# Designing a minibinder against RecX

The target is the regulatory protein RecX from unclassified Cryomorphaceae.

Target sequence: MAFTRSKTYTIEAAQAAIQRYCAFQERCQSEVEERLRSMGVLPEAQAELVADLMANGFLNEERFARAFARGKFRIKGWGPHKIAQGLQAKRVSSACINLGLSELDEGEVRDYLLRQREKYPDDQEFLAWAYRRGFDRSSALQALQEG

Starting binder sequence: SIKELVEALKAEGYSDRELSKAALSLAKQMLEAGSSKKDIKDFVLAFLKEAGIEPDSYVKRFLKILDENASNKKIEEAAEAKIWADADDEDD

A model of the two together, with the target as the first chain:
Amino acid sequence: MAFTRSKTYTIEAAQAAIQRYCAFQERCQSEVEERLRSMGVLPEAQAELVADLMANGFLNEERFARAFARGKFRIKGWGPHKIAQGLQAKRVSSACINLGLSELDEGEVRDYLLRQREKYPDDQEFLAWAYRRGFDRSSALQALQEG
Amino acid sequence: SIKELVEALKAEGYSDRELSKAALSLAKQMLEAGSSKKDIKDFVLAFLKEAGIEPDSYVKRFLKILDENASNKKIEEAAEAKIWADADDEDD
């Protein structure tokens, strides 16, 4: 059973739909391109729509990287390396990744690691956990000394 | 109007997860515009009911925090929890 789903979008309908897609959640360029592709938008029109989204402020790679880093740290407890890997997988530039990582407040990271330290009484278990979550070894070692 | 919005988003190919995230994103916009917590709660429940979506644990926590008359910052953080957790779950 094949599901008939999409209609061909006019460029105006595609623009409205993709603007809404960006408005509901911060998006990166690769996510927008994938969405436009799934809507059947041809590559030439994709480039035009992406340029328009950027010009009108719907799409901004630095803003996305900052929101991603803050959200992944605060909600999922991802450290800088895991956040960077996630942003790299989304084809965000290294410059924007670095700007996004600057959202991680050193004090907030320290406090988070100290709270997690309590869950791992064994030093080696804590360090292994911190490594898997993408935290710097120096930050994890500092949390061991302070906790 | 909620029915028309949900129908439009479904026609644009939004999954249940994307609809749930859209509901909380719109709730955030209502909060920023000064809507009451009661209106925000009524909107989210009506939206999800129209979409045929049961609230998950993130949505239930958001609704509970609204009932607790929490600060706008805490309410916004609860909405963000759904947004970023769902994106992470979809990547797995």

Nothing was tested in the laboratory: every structure and binding effect here is a computed prediction.

## Round 1: E18K/A22H/I83V

In the binder's second helix, E18 forms a salt bridge with target R35 and A22 rests against target F24. In its fifth, I83 touches target Q25. What verdict would you give E18K/A22H/I83V?

Result: Very unfavourable; predicted binding drops sharply, and no reliable complex emerges. Placing a positive charge opposite R35 and crowding F24 are plausible causes, but the substitutions cannot be judged separately.

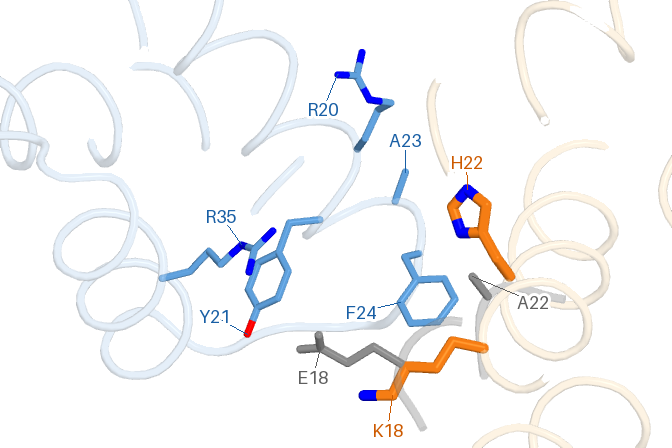
A22H and E18K near target F24 and R35, with old side chains gray, new ones orange and target residues blue. The close-ups each come from a single predicted structure, whose polar contacts are dashed; the text goes by what most predictions agree on, which may be fewer bonds.

## Round 2: A22K

Binder A22, which meets target F24, becomes lysine. How does this compare with the starting design?

Result: It probably underperforms by a wide margin, again without a dependable binding arrangement. The spot against F24 seems to suit a small nonpolar side chain better than a long charged one.

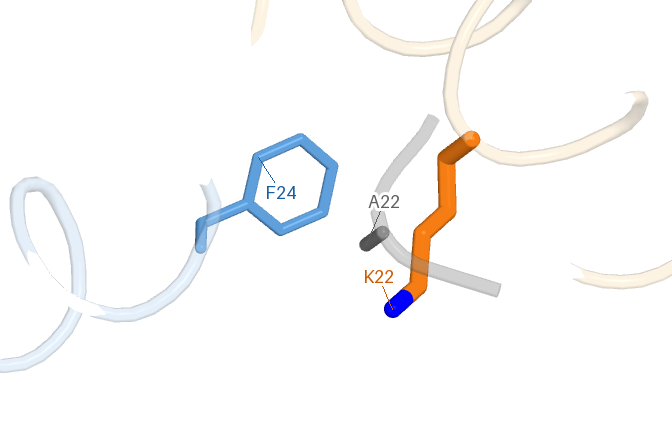
A22K beside target F24.

## Round 3: L9F/K21R/D89A

Binder L9, in the first helix, touches target F24; K21, in the second, hydrogen-bonds to target Q25; and D89, in the tail, grazes target K76. Does L9F/K21R/D89A push affinity up or down?

Result: Down, in the prediction. The binder shifts: F9 meets target R20, R21 lies against F24, and A89 has no lasting contact. Binder E18 loses its salt bridge to target R35. The rearrangement may explain the decline, though no single substitution can be blamed.

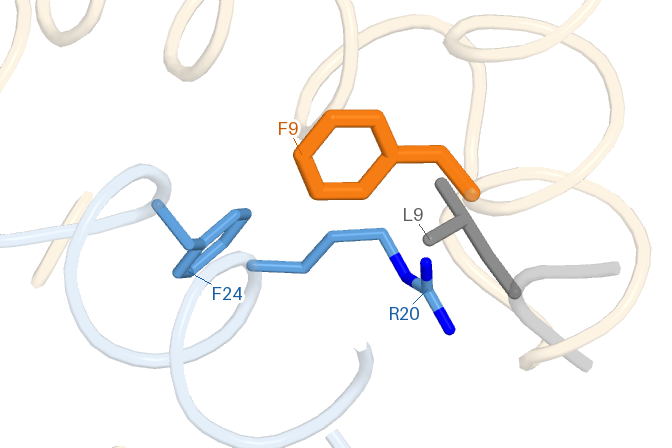
L9F near target R20 and F24.

## Round 4: L26M

Binder L26, in the second helix, sits against target F24. Is there any binding benefit from L26M?

Result: Neither benefit nor harm is predicted, so the starting design stays. Methionine keeps the F24 contact, presumably because it is similarly sized and nonpolar. Binder D91 gains a salt bridge to target K76, to no evident advantage.

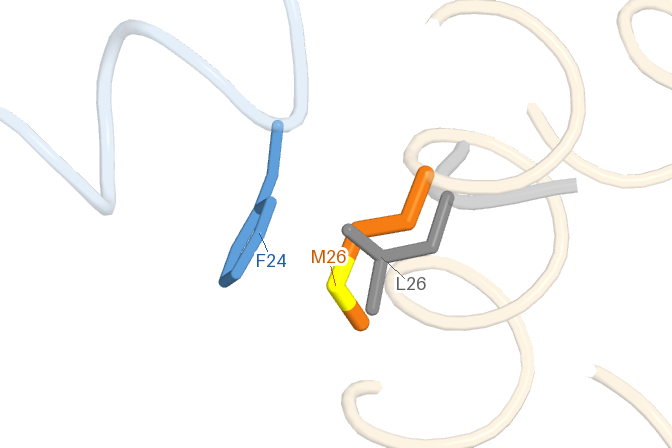
L26M beside target F24.

## Round 5: A85G

Binder A85, at the end of the fifth helix, brushes target K76. Does A85G give better affinity than the starting design?

Result: Yes, better predicted affinity, and A85G is carried forward. Glycine only grazes target I75 and K76, so contacts hardly explain the gain. Its backbone freedom may help the tail settle.

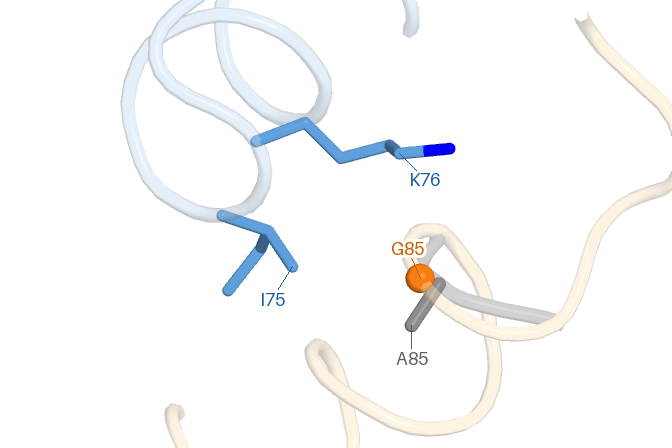
A85G near target I75 and K76.

## Round 6: A8I/L26M/D91W

Binder A8, in the first helix, has no lasting target contact, and L26 meets target F24. In the tail, D91 touches target K76 and pairs with target R133. How would you judge A8I/L26M/D91W?

Result: Favourable; predicted binding goes up, and all three join A85G in the best design so far. I8 brushes target R20, M26 keeps F24, and W91 lies against target W78 and K82. Binder G85 gains a backbone hydrogen bond to K76, while L9 loses a contact with R20. The new aromatic packing is an appealing explanation, since L26M alone was neutral, but D91W is not isolated.

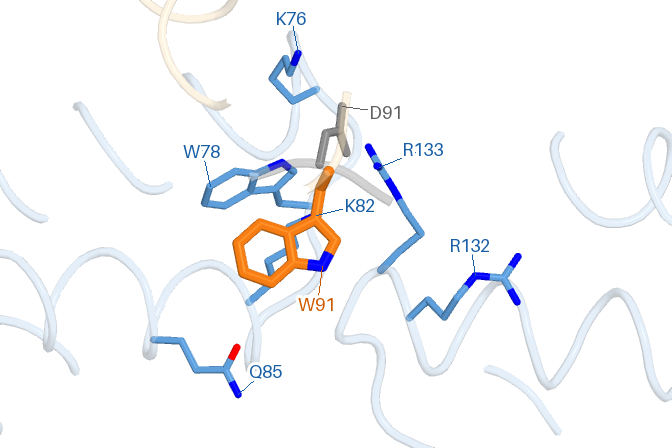
D91W among target K76, W78, K82 and R133.

## Round 7: W84M

Binder W84, in the fifth helix, nestles against target A67, F68, G71 and I75 and makes a backbone hydrogen bond to target K72. How does W84M compare with the best design so far?

Result: It probably underperforms. The hydrogen bond survives, but all four packing contacts vanish. Methionine seems too slender to cover this nonpolar patch as tryptophan's broad ring does.

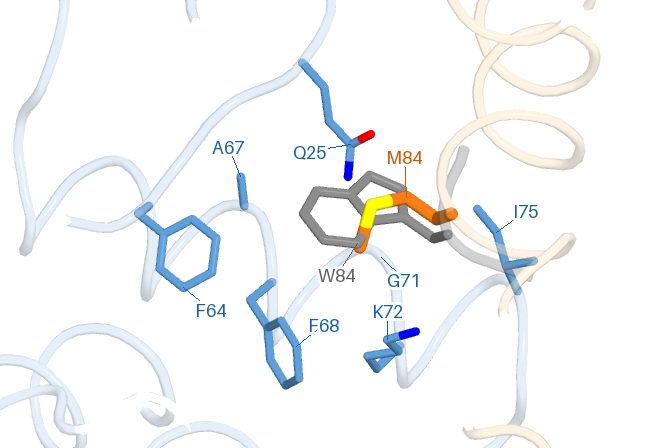
W84M near target A67, F68, G71, K72 and I75.

## Round 8: A11E

Binder A11, in the first helix, lightly touches target K7 and Y9. Which way do you think A11E moves affinity?

Result: Neither direction, the prediction suggests. E11 grazes only Y9 and forms no salt bridge with K7, so this peripheral position appears to contribute little.

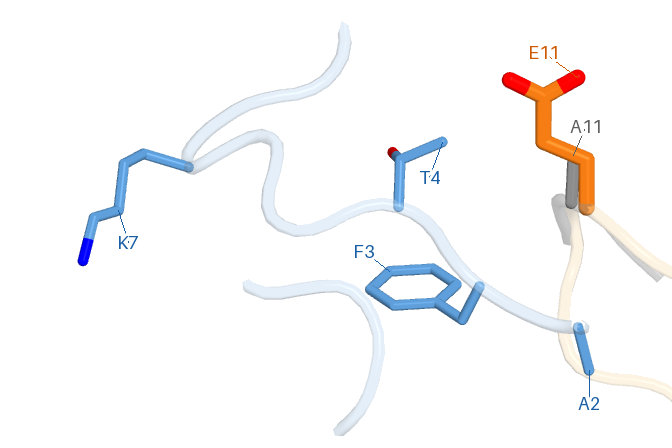
A11E near target F3, T4 and K7.

## Round 9: Y14F

Binder Y14, in the loop between the first two helices, leans on target F24. Does binding benefit from Y14F?

Result: No predicted benefit, and no harm. F14 keeps F24 and adds target R20 and Y21, while binder A11 gains a backbone hydrogen bond to target Y9. The tyrosine hydroxyl seems dispensable, and extra contacts do not guarantee a gain.

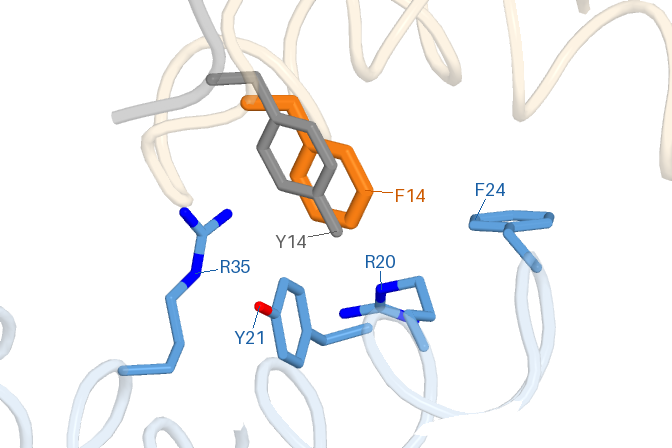
Y14F near target R20, Y21 and F24.

## Round 10: A11E/A81Q/D86S

Binder A11 skims target K7 and Y9, A81 in the fifth helix meets target I75, and D86 in the tail has no regular partner. Does A11E/A81Q/D86S improve on the best design so far?

Result: No, predicted affinity is poorer. E11 and Q81 retain the old contacts and S86 brushes target K76, but binder W84 loses its backbone hydrogen bond to target K72. Because A11E alone was neutral, suspicion falls on the other two substitutions or the combination.

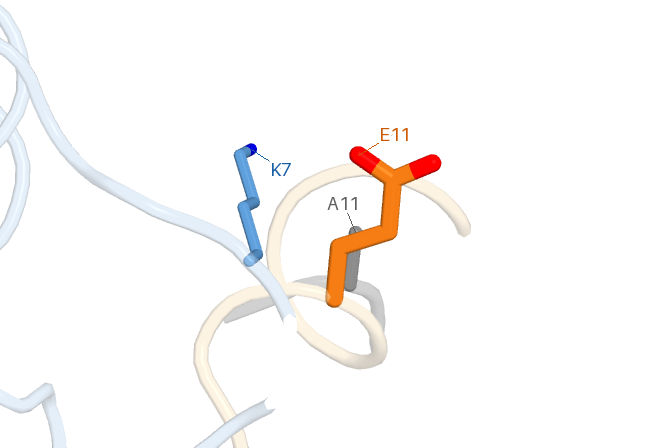
A11E near target K7.

## Round 11: Y14W

Tryptophan replaces binder Y14, the loop residue against target F24. What is your verdict?

Result: Neutral; predicted binding is essentially flat. W14 reaches target R20, Y21 and F24, and binder I8 and A11 gain contacts. However, binder S25 loses its packing against F24, and G85 its hydrogen bond to target K76. A larger ring seems tolerated, with gains and losses perhaps cancelling.

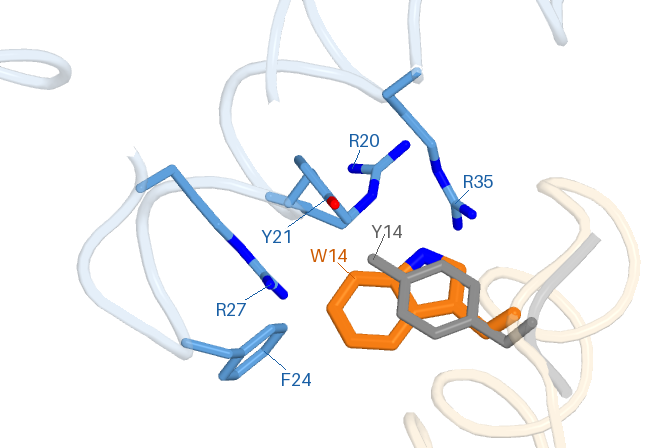
Y14W near target R20, Y21 and F24.

## Round 12: E18Q

Binder E18 pairs with target R35, and glutamine has a similar shape without the charge. How does E18Q fare against the best design so far?

Result: It probably underperforms. Q18 holds no lasting contact. Binder E12 gains a backbone hydrogen bond to R35, while W84 loses its own to target K72. The negative charge appears to be what makes position 18 useful.

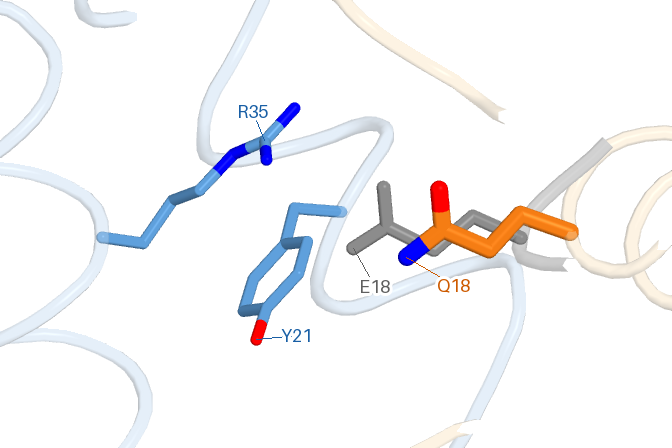
E18Q near target Y21 and R35.

## Round 13: Y14K

Binder Y14, whose ring meets target F24, becomes lysine. Would you expect affinity to rise or fall?

Result: It is predicted to fall steeply, with no trustworthy complex. Lysine removes the ring and probably brings an unwelcome positive charge near target R20 and R35.

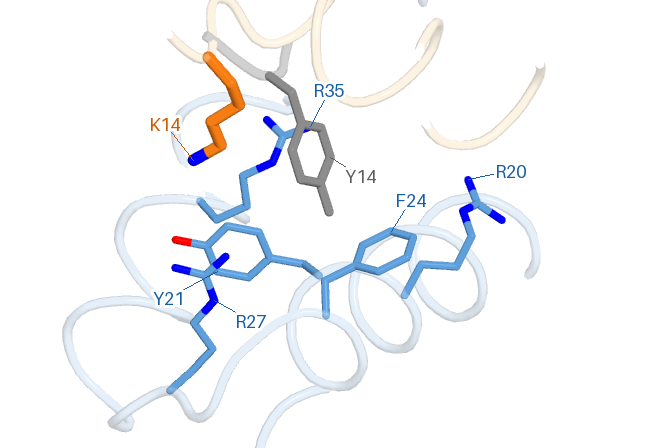
Y14K near target R20, F24 and R35.

## Round 14: E77Y

In the best design so far, binder E77 in the fifth helix makes only slight contact with target I75. Is anything gained from E77Y?

Result: No gain or loss is predicted. Y77 lies against I75 and hydrogen-bonds to the backbone of target R74, and binder E80 also reaches I75. The loss of binder G85's hydrogen bond to target K76 may offset these additions.

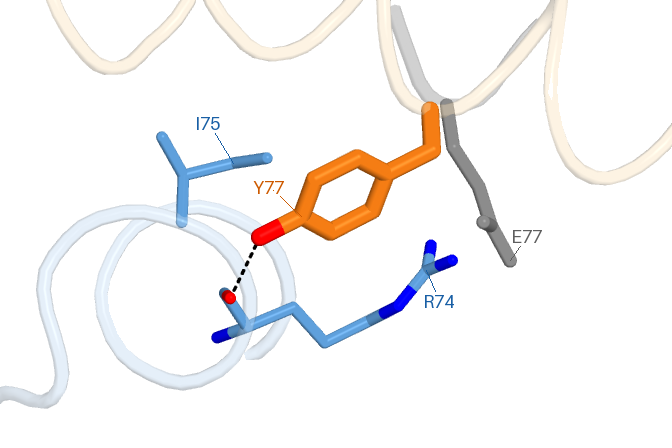
E77Y beside target R74 and I75.

## Round 15: Y14H

Histidine takes the place of binder Y14, next to target F24. Does this give better affinity than the best design so far?

Result: No, poorer predicted affinity. H14 leaves F24 and only grazes target Y21 and R35. Binder E12 and D89 gain contacts, but E18 loses its salt bridge and G85 its hydrogen bond. Since phenylalanine and tryptophan are tolerated, this smaller, more polar ring probably offers too little nonpolar surface.

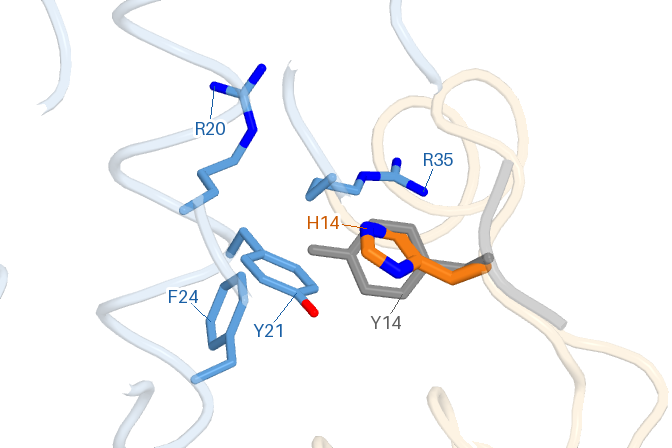
Y14H near target Y21, F24 and R35.

## Round 16: E18F

Phenylalanine replaces binder E18, the salt-bridge partner of target R35. What verdict would you give E18F?

Result: Very unfavourable; predicted binding falls sharply. F18 finds no stable partner, and new contacts from binder E12 and Y14 to R35 do not compensate. Like glutamine, phenylalanine lacks the charge, and its nonpolar bulk may account for the larger drop.

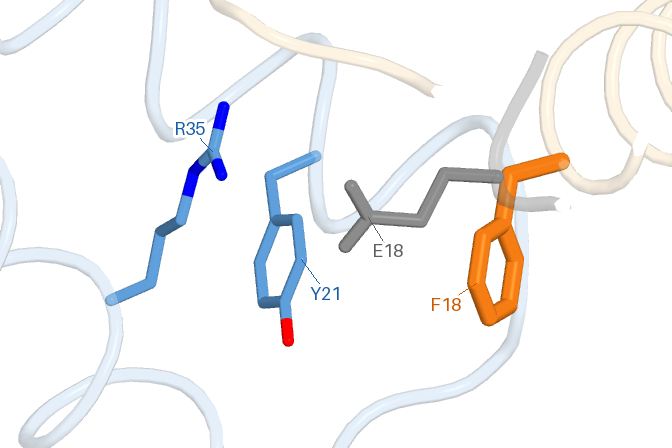
E18F near target Y21 and R35.

## The final design

The best design overall comes from round 6 and carries A8I/L26M/A85G/D91W. It is predicted to bind far better than the start, with a confidently modelled interface.

Final binder sequence: SIKELVEILKAEGYSDRELSKAALSMAKQMLEAGSSKKDIKDFVLAFLKEAGIEPDSYVKRFLKILDENASNKKIEEAAEAKIWGDADDEWD

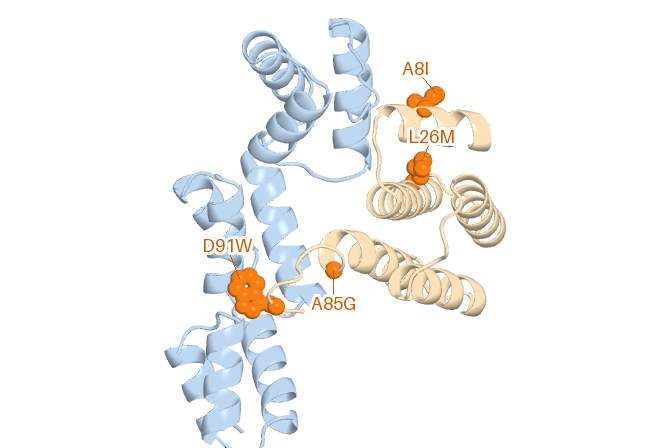
The final complex, with the target pale blue, the binder pale orange and side chains that differ from the start as orange spheres.

## What this target wants

The predictions favor a nonpolar cradle around target F24, built from binder L9, Y14, A22 and M26, with S25 hydrogen-bonding to the F24 backbone. Position 14 suits tyrosine, phenylalanine or tryptophan, position 22 is best left as alanine, and position 26 accepts leucine or methionine. Alongside, acidic binder residues meet target arginines: E18 with R35 and, though never varied, E12 with R20.

At the second patch, the predictions favor binder W84 against target A67, F68, G71 and I75, followed by glycine at 85. Binder W91 extends the interface to target W78 and K82, although its individual contribution is uncertain.

The predictions argue against lysine at binder positions 14 or 22, histidine at 14, removing the charge at 18, and replacing W84 with methionine.